Engineer: The target is a DUF5680 domain-containing protein, and the binder is an antibody Fv. Residues are numbered sequentially along each chain.

Target sequence: MSYKDLPKNVLAHFLNVANKSTYANKDAPKVESSRLKSEDYHFEKDGLIYHDTYFGVRDFIGEEIVYQDEKPSWGANYYGFILDEGIDEKEVYGFLRKALIQEYERSVPVRGPRKFVASDWEYRFSIDGDLVRFVGKEEILFNGKIVYRCFVHGGYIQ

Starting design, VH and VL: VH: EVQLVESGGGLVQPGGSLRLSCAASGFNIGDYYIHWVRQAPGKGLEWVASIYAKNGKTYYADSVKGRFTISADTSKNTAYLQMNSLRAEDTAVYYCARSPFLRAFARVLAYWGQGTLVTVSS VL: DIQMTQSPSSLSASVGDRVTITCRASQSIDNRLAWYQQKPGKAPKLLIYSASILRSGVPSRFSGSRSGTDFTLTISSLQPEDFATYYCQQTNSYPLTFGEGTKVEIK

This is the structural model for those sequences.
């Protein structure tokens, strides 16, 4: 890989802007599906392209890719699900968006901050590795009980 | 860098034929939709034809169906527009254009050549 | 075929003005619309696609929006280099169709 062609700090900044311009922004428009029944987001700036494709609603699976010079240079896969059958998914995903839009330390801007608390809700994100190669786990708790989990992994693509 | 360069324009009599070339560099034309768009002097833009060379799918405007043929030669990285039975109303600057790399945007004209002038006059 | 009705056909404005150009599709096209800028003697240049996605390198004073089948290109503060003709194009289906264009002149 080509860290010199797409330095980590440049990628981190781009991902932060792209994430806030797509899913985390409740008003961001989707683009045409790239695969049958997919939901897609797209963003471009400074010669970089971000494209996110996912499937599902309550439980979901997806992939986001960053392209440079029309070649995939970085990506992440994710699978998320609600653990509590009685919880309102609108409240869970509403809180998720609040967490994902937070300003946080720039070590790895793939999901949200390491921790974010609002009233009875808590967001946690743990990661092993960095932008080069990582695995991570995102959780949401309501009244101390885990109600949502998402596994994520990814890194640079050669 | 993505570049498209049209050539082959010129003066031709009504009923004549002309072949335009669109030489591509910086990408492989087999991976993209290539479009021809024309603009008559002082007028707006008019789509003419499109091709996706990988599967050979082509599309034509009604005004040119049966007279024009779009093709691509991936070994030469060049698209062509064969124009037969030319009419005065075919007089225009002809542009070739390429879509963005994602197929969801195949009908978006992201990169354009400089154009080549075709004049059909007796 | 989908017809694109673009208005106005021309306008004059001063540097710093907010300029809006509208385009109406004859049927639903979702957000499948692109905007192009063309200066005299030059090829068109893509500004916006999918109604609101700004092409990389296009100044942020350009924006696009949609309401049903009505689409708007906005230049928030007109600059001297924005003198050009602007075209909308539906990207929904073949045949591809353009609006008739809007010539923007700087006073």
């Amino acid at each position: 890989m080509s860290y010199k062609d797409l330095p980590k700090n440049v990628l981190a900044h781009f991902l932060n802007v792209a994430n806030k311009s797509t899913y985390a922004n409740k008003d961001a428009p989707k683009v045409e599906s790239s695969r049958l029944k997919s939901e897609d987001y797209h963003f471009e700036k400074d010669g970089l392209i971000y494209h996110d494709t996912y499937f599902g609603v309550r439980d979901f699976i997806g992939e986001e890719i960053v392209y440079q010079d029309e070649k995939p240079s970085w990506g992440a896969n994710y699978y998320g699900f609600i653990l509590d059958e009685g919880i309102d998914e609108k409240e869970v995903y509403g809180f998720l968006r609040k967490a994902l839009i937070q300003e946080y330390e720039r070590s790895v801007p793939v999901r949200g901050p390491r921790k974010f608390v609002a009233s009875d809700w808590e967001y946690r994100f743990s990661i092993d590795g960095d932008l080069v190669r990582f695995v991570g786990k995102e959780e949401i708790l309501f009244n101390g009980k885990i109600v949502y989990r998402c596994f994520v992994h990814g890194g640079y693509i050669q | 860098e993505v570049q498209l360069v049209e050539s082959g324009g010129g003066l031709v009599q009504p009923g004549g034929s002309l072949r335009l070339s669109c030489a591509a560099s910086g990408f492989n034309i087999g991976d993209y939709y290539i479009h021809w768009v024309r603009q008559a002097p002082g007028k707006g833009l008019e789509w003419v034809a499109s091709i996706y060379a990988k599967n050979g799918k082509t599309y034509y405007a009604d005004s040119v169906k049966g007279r024009f043929t779009i093709s691509a030669d991936t070994s030469k990285n060049t698209a062509y527009l064969q124009m037969n039975s030319l009419r005065a109303e075919d007089t225009a600057v002809y542009y070739c254009a390429r879509s963005p790399f994602l197929r969801a945007f195949a009908r978006v004209l992201a990169y354009w050549g400089q154009g080549t002038l075709v004049t059909v006059s007796s | 075929d989908i017809q694109m009705t673009q208005s106005p056909s021309s306008l004059s404005a001063s540097v710093g003005d907010r300029v809006t150009i509208t385009c109406r599709a004859s049927q639903s096209i979702d957000n499948r619309l692109a905007w192009y800028q063309q200066k005299p003697g030059k090829a068109p240049k893509l500004l916006i696609y999918s109604a609101s996605i700004l092409r990389s390198g296009v100044p942020s004073r350009f924006s696009g929006s949609r309401s049903g089948t009505d689409f708007t290109l906005t230049i928030s503060s007109l600059q001297p280099e924005d003198f050009a003709t602007y075209y909308c194009q539906q990207t929904n289906s073949y045949p591809l169709t353009f609006g008739e264009g809007t010539k923007v002149e700087i006073k």

How does it sit on the target?

Analyst: In the model, CDR-H3 does most of the work for VH. Phe101 lies against target Ile49, Tyr67 and Glu70, Leu102 against His51, Ala104 against Glu32, and Phe105 against Val31 and His42. Arg98 and Arg107 form salt bridges with target Glu70 and Glu32. Tyr32 in CDR-H1 also hydrogen-bonds to Glu70.

VL covers the neighboring edge. Its Asn31 side chain hydrogen-bonds to the backbone of target Lys30, and Arg32 pairs with Glu32. Tyr49 hydrogen-bonds to His42 and Glu44, and Ile53 rests on His42. Ser56 hydrogen-bonds to Glu44 through its own backbone, while its side chain reaches the backbone of Asp46 and Gly47.

Structures and outcomes alike are computed, not measured: each change in binding reflects how a structure prediction model scores that variant's interface.

Engineer: Start with CDR-L2. Is VL Ser50→Arg + Ser52→Val + Arg55→Gln likely to hurt the interaction with the target?

Analyst: Yes, it likely hurts it, and by a large margin, so the working design is unchanged. The three original residues make only slight contacts, with target Val31, Pro29 and Glu44 respectively. The model can't place the variant reliably, so its new contacts are unknown. Removing Arg55's positive charge near Glu44 may contribute, but the mutations came together and can't be ranked.

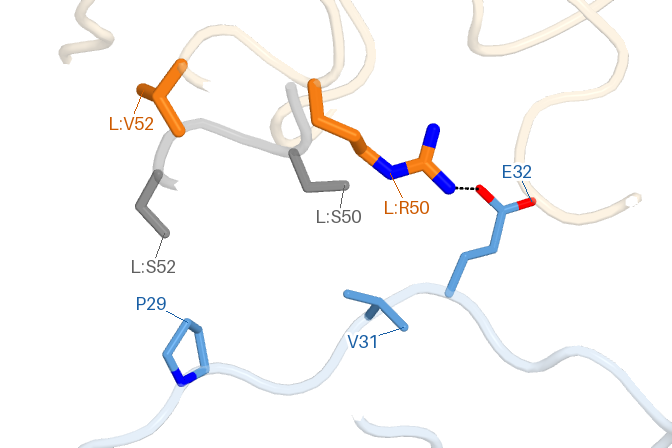
VL Ser50→Arg and Ser52→Val near target Pro29, Val31 and Glu32, with the old side chains in gray, the new ones in orange and the target's residues in blue. The close-ups each come from a single predicted structure, whose polar contacts are dashed; the text goes by what most predictions agree on, which may be fewer bonds.

Engineer: Does VH Phe105→Leu, in CDR-H3, give better predicted affinity than the working design has?

Analyst: No, much poorer predicted affinity, and the mutation is dropped. Phe105 sits against target Val31 and His42. Leucine is still hydrophobic but has no aromatic ring, which is probably what this spot misses. The variant's own interface isn't resolved with any confidence.

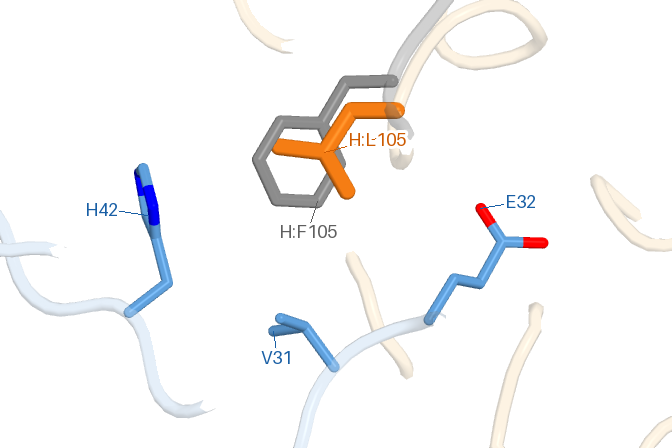
VH Phe105→Leu, with target Val31, Glu32 and His42.

Engineer: How would you describe the impact of VL Ser56→Tyr, in CDR-L2, on binding?

Analyst: Negative, most likely, and strongly so; Ser56 stays. This small residue touches target Glu44 and Lys45 and hydrogen-bonds to the backbone of Asp46 and Gly47. Tyrosine also carries a hydroxyl, but it is far bulkier, and that size is the likely problem. How it would sit remains unclear in the prediction.

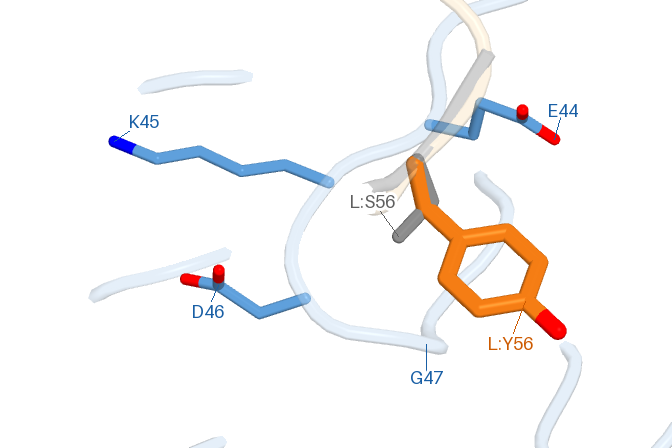
VL Ser56→Tyr, with target Glu44, Lys45, Asp46 and Gly47.

Engineer: Next, a set across both chains: VH Arg103→Pro in CDR-H3 + VL Ser52→Ala in CDR-L2 + VL Asn92→Tyr in CDR-L3. Would it be expected to hurt the interaction?

Analyst: Yes, it likely does, though the loss is less severe than the ones so far. The working design stands. Arg103 and Asn92 have no lasting contact with the target, and Ser52 only grazes Pro29. Those contacts don't account for the loss, and the variant's uncertain structure doesn't help. Proline can restrict a loop's backbone, so Arg103→Pro may disturb CDR-H3, but nothing here isolates it.

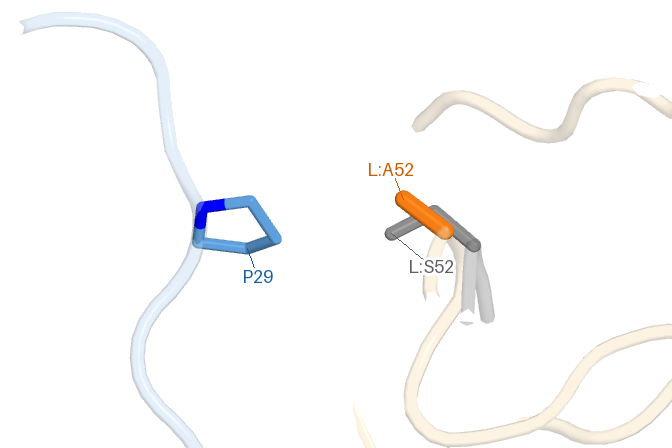
VL Ser52→Ala, with target Pro29.

Engineer: Does VL Ile53→Ser, also in CDR-L2, improve on the working design's predicted affinity?

Analyst: No, the predicted affinity is poorer, so Ile53 remains. Ile53 rests on target His42. Serine is smaller and polar, so it probably gives up hydrophobic contact there. The model offers no dependable view of what replaces it.

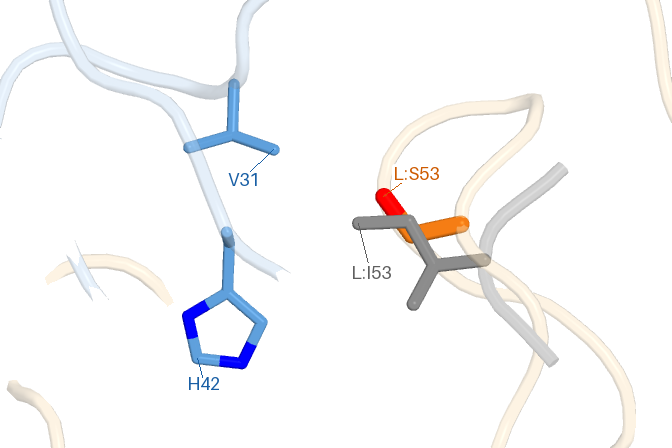
VL Ile53→Ser, with target Val31 and His42.

Engineer: What impact on binding would you expect from VH Arg107→Leu, in CDR-H3?

Analyst: Negligible, most likely. With no gain, the working design keeps Arg107. Its salt bridge with target Glu32 disappears, and Leu107 finds no lasting contact of its own. Meanwhile VL Arg55, unmutated, forms a salt bridge with Glu44. That new charge pair may offset the lost one.

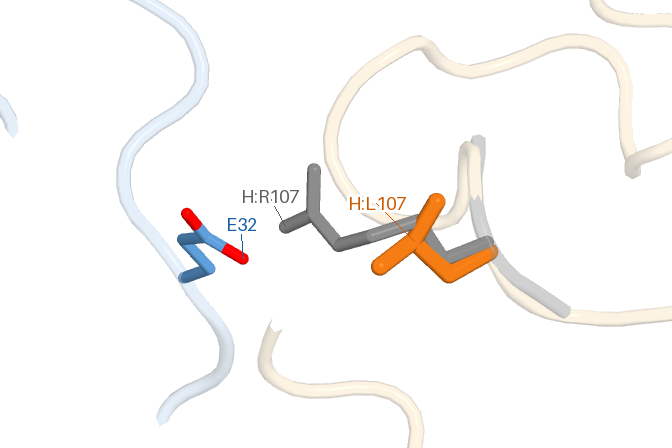
VH Arg107→Leu, with target Glu32.

Engineer: VL Arg55 comes up again, then. Is Arg55→Tyr on its own likely to weaken the interaction?

Analyst: Yes, it likely weakens it considerably, and the mutation isn't kept. In the working design, Arg55 makes only a light contact with target Glu44, which seems too little to explain so large a drop. Tyrosine lacks arginine's positive charge, a plausible part of the cause beside an acidic residue. The variant's interface is too uncertain to say more.

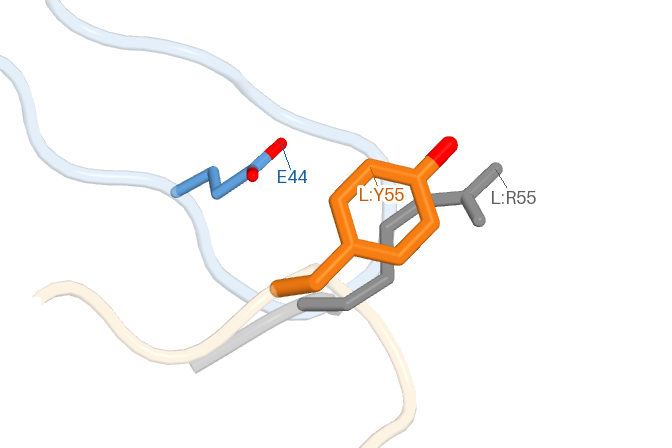
VL Arg55→Tyr, with target Glu44.

Engineer: Does VL Ser50→Ala, in CDR-L2, give better predicted affinity than the working design?

Analyst: No, about equal predicted affinity, so serine stays by default. Both residues make the same faint contact with target Val31. Alanine is similarly small and lacks only the hydroxyl, which apparently matters little here.

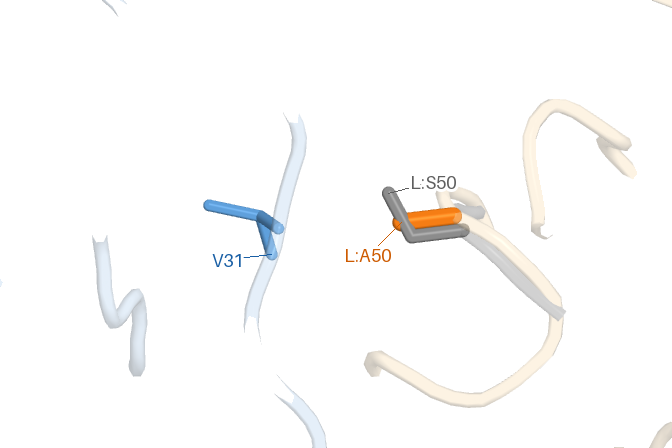
VL Ser50→Ala, with target Val31.

Engineer: How would VH Tyr32→Lys in CDR-H1 + Leu102→Ile + Ala110→Phe, the last two in CDR-H3, affect binding?

Analyst: Negatively, most likely, and the working design carries on without them. Tyr32 contacts and hydrogen-bonds to target Glu70, Leu102 lies against His51, and Ala110 has no stable contact. Lysine could in principle attract acidic Glu70, but any such benefit doesn't rescue the set. The new arrangement is poorly defined, and the loss can't be assigned to one mutation.

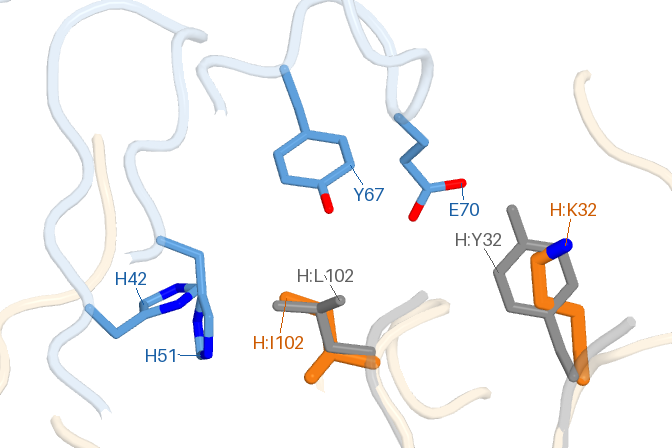
VH Leu102→Ile and Tyr32→Lys, with target His42, His51, Tyr67 and Glu70.

Engineer: Another VH set: Gly30→Arg + Tyr32→Phe in CDR-H1 + Leu109→Met in CDR-H3. Is it likely to hurt the interaction?

Analyst: No, it should actually help, and all three mutations enter the working design. The contacts don't show why. Phe32 lacks tyrosine's hydroxyl, so the hydrogen bond to target Glu70 goes and only a light touch remains. Neither Arg30 nor Met109 gains a steady contact. The improvement belongs to the set, but it does suggest that the Tyr32 hydrogen bond is dispensable in this context.

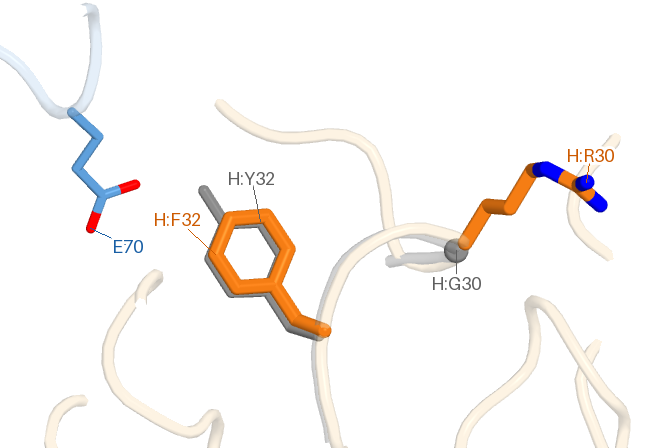
VH Tyr32→Phe and Gly30→Arg, with target Glu70.

Engineer: From that new working design, does VH Phe32→Ser + Arg98→Asp + Leu102→Ile raise the predicted affinity?

Analyst: No, it lowers it sharply, and the set is discarded. Phe32 brushes target Glu70, Arg98 forms a salt bridge with it, and Leu102 sits against His51. Arg98→Asp replaces a positive charge with a negative one facing acidic Glu70, so repulsion is a reasonable suspect. It remains only a suspect, since the mutations were combined and the model is unsure of the resulting interface.

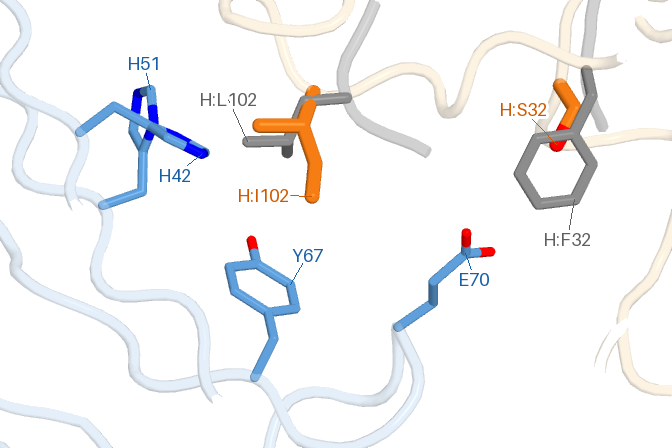
VH Leu102→Ile and Phe32→Ser, with target His42, His51, Tyr67 and Glu70.

Engineer: Back to VH Phe105. What is the likely impact of Phe105→Tyr on binding?

Analyst: Negative, most likely, and large, so phenylalanine stays. Tyrosine keeps the aromatic ring that leucine lacked, but adds a polar hydroxyl. Near target Val31 and His42, that addition is probably unwelcome. Again, the variant's contacts can't be read with confidence.

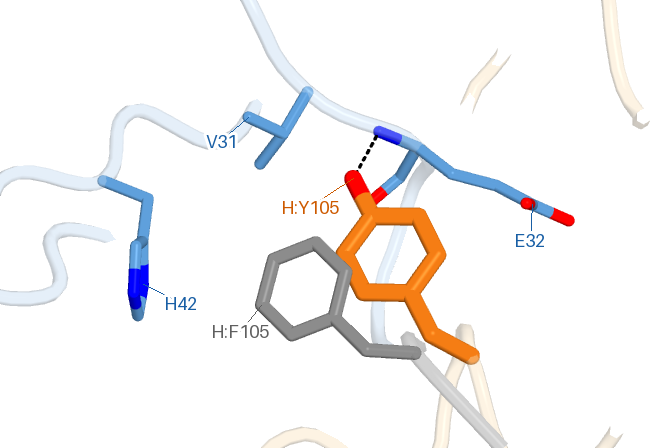
VH Phe105→Tyr, with target Val31, Glu32 and His42.

Engineer: And its neighbor in CDR-H3: is VH Phe101→Trp likely to harm the interaction?

Analyst: Yes, it likely does serious harm, and Phe101 is retained. Phe101 lies against target Ile49, Tyr67 and Glu70. Tryptophan is also aromatic but larger, so the space there may not accommodate it. The prediction doesn't settle where the larger ring would go.

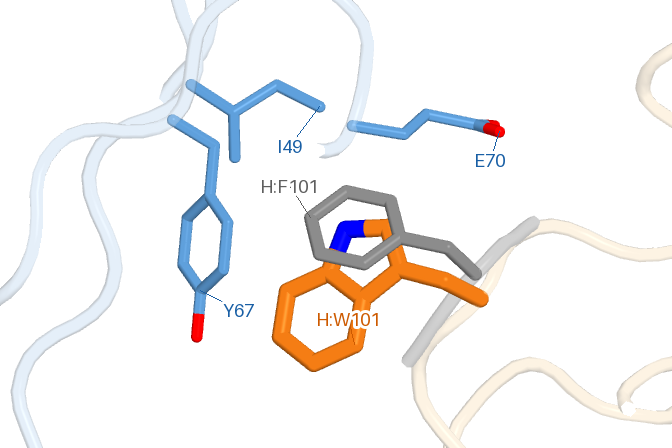
VH Phe101→Trp, with target Ile49, Tyr67 and Glu70.

Engineer: Does VH Pro100→His, in CDR-H3, give better predicted affinity than the working design has?

Analyst: Yes, better predicted affinity, and His100 is carried forward. Pro100 has no steady contact, whereas His100 lightly touches target His42 and Ile49. Elsewhere, VH Leu102 now also reaches Tyr67, Ala104 reaches Ser34, and the VL Ser56 side chain hydrogen-bonds to Glu44. Some contacts go: VL Tyr49 no longer rests on Glu44, and Ser56 loses Lys45 and the backbone of Asp46. The added CDR-H3 contacts may outweigh those losses.

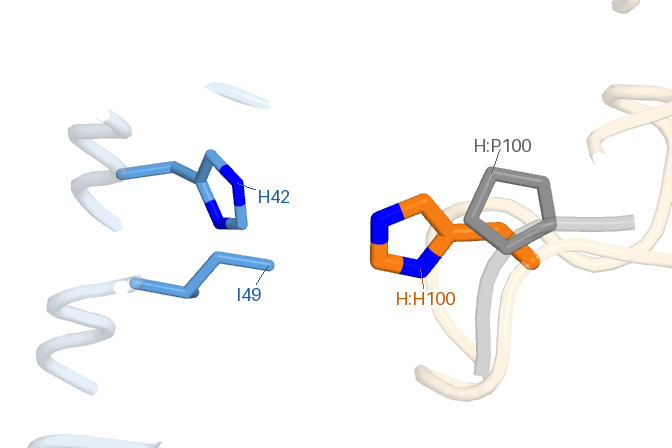
VH Pro100→His, with target His42 and Ile49.

Engineer: With His100 in place, how would VH Leu102→Trp change binding?

Analyst: For the worse, most likely, and by a lot; Leu102 stays. It now sits against target His51 and Tyr67. Tryptophan is hydrophobic too, but much larger, and probably too big for this position. No trustworthy picture of its contacts emerges.

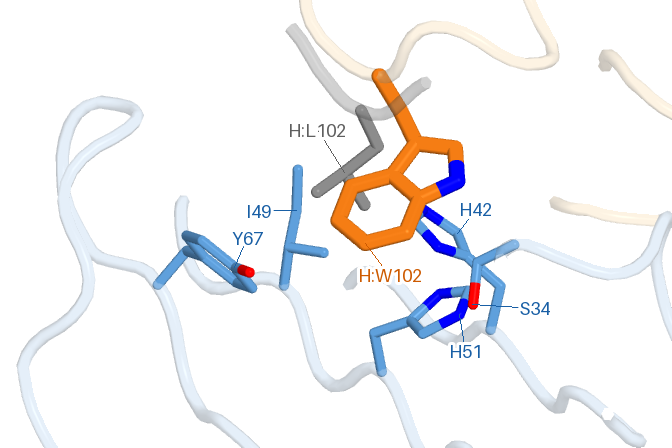
VH Leu102→Trp, with target Ser34, His42, Ile49, His51 and Tyr67.

Engineer: Is VH His100→Leu + Tyr111→Phe, both in CDR-H3, + VL Ser56→Val likely to hurt the interaction?

Analyst: Yes, it likely hurts it badly, and the working design is unaltered. His100 and Tyr111 make only light contacts, the latter with target Glu70. Ser56 has more to lose: its side chain hydrogen-bonds to Glu44 and to the backbone of Gly47. Valine is small but has no hydroxyl, so it can't make those bonds. That is a likely contributor, though the set doesn't isolate it and the variant's interface is ill-defined.

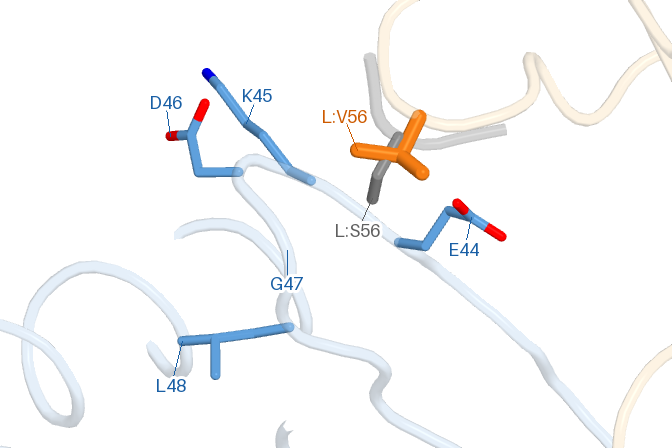
VL Ser56→Val, with target Glu44, Lys45, Asp46, Gly47 and Leu48.

Engineer: Does VH Ala104→Asn, in CDR-H3, improve the predicted affinity?

Analyst: Yes, it does, and Asn104 joins the working design. Ala104 lies against target Glu32 and Ser34. Asn104 keeps the Ser34 contact, and its side chain hydrogen-bonds to the backbone of Glu32. Alanine's side chain can't form that bond, which plausibly explains the gain.

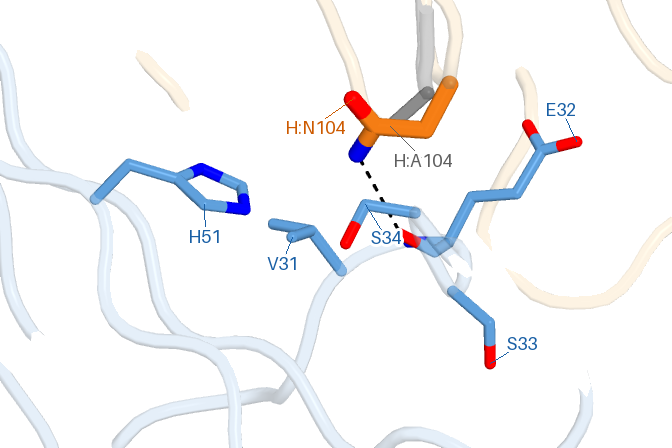
VH Ala104→Asn, with target Val31, Glu32, Ser33, Ser34 and His51.

Engineer: Where does that leave the design?

Analyst: This last working design is the best overall, predicted to be far better than the start, with moderate confidence in its modelled interface. It carries VH Gly30→Arg, Tyr32→Phe, Pro100→His, Ala104→Asn and Leu109→Met; VL is unchanged.

Final design, VH and VL: VH: EVQLVESGGGLVQPGGSLRLSCAASGFNIRDFYIHWVRQAPGKGLEWVASIYAKNGKTYYADSVKGRFTISADTSKNTAYLQMNSLRAEDTAVYYCARSHFLRNFARVMAYWGQGTLVTVSS VL: DIQMTQSPSSLSASVGDRVTITCRASQSIDNRLAWYQQKPGKAPKLLIYSASILRSGVPSRFSGSRSGTDFTLTISSLQPEDFATYYCQQTNSYPLTFGEGTKVEIK

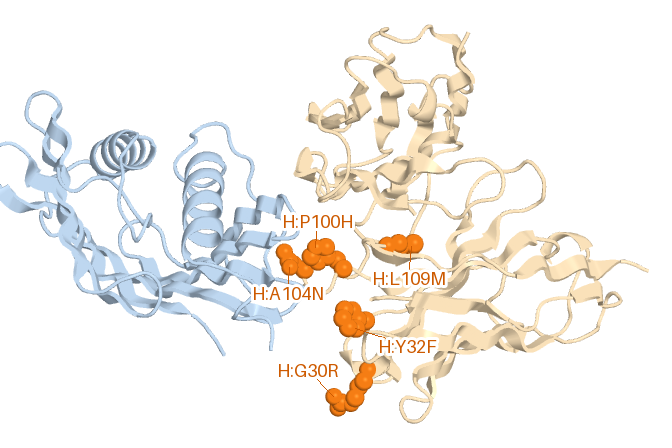
The whole final complex, with the target in pale blue, the binder in pale orange and the side chains that differ from the start as orange spheres.

Engineer: So what does this target want from a binder?

Analyst: The predictions favor a snug hydrophobic core from CDR-H3. VH Phe101 and Phe105 are best left as phenylalanine: a larger ring at 101 fails, as does either losing the ring or adding a hydroxyl at 105. Leucine suits 102, where tryptophan is clearly disfavored; isoleucine appeared only in losing sets, so its own effect is unknown. At 104, a small polar side chain that can reach the backbone of target Glu32 looks better than alanine. Histidine at 100 beats proline.

In VL, position 56 favors serine, small and able to hydrogen-bond, over bulky tyrosine; valine is doubtful, having been tested only in a set. Position 53 favors hydrophobic isoleucine over serine against target His42. Position 50 tolerates serine or alanine.

The target's acidic residues, Glu32, Glu44 and Glu70, make positive charge useful, but not equally everywhere. VL Arg55 is worth keeping, while VH Arg107 seems replaceable by leucine. VH Arg98 pairs with Glu70, and reversing its charge looks risky, though that was tried only in combination. VL Asn31, Arg32 and Tyr49 also make polar contacts in the final model, but were never varied, so their importance is untested.

The predictions advise against enlarging side chains in the tight CDR-H3 and CDR-L2 contacts, or giving up positive charge at VL Arg55. They also caution against judging by contact alone: the CDR-H1 set helped despite losing a hydrogen bond, for reasons the model doesn't reveal.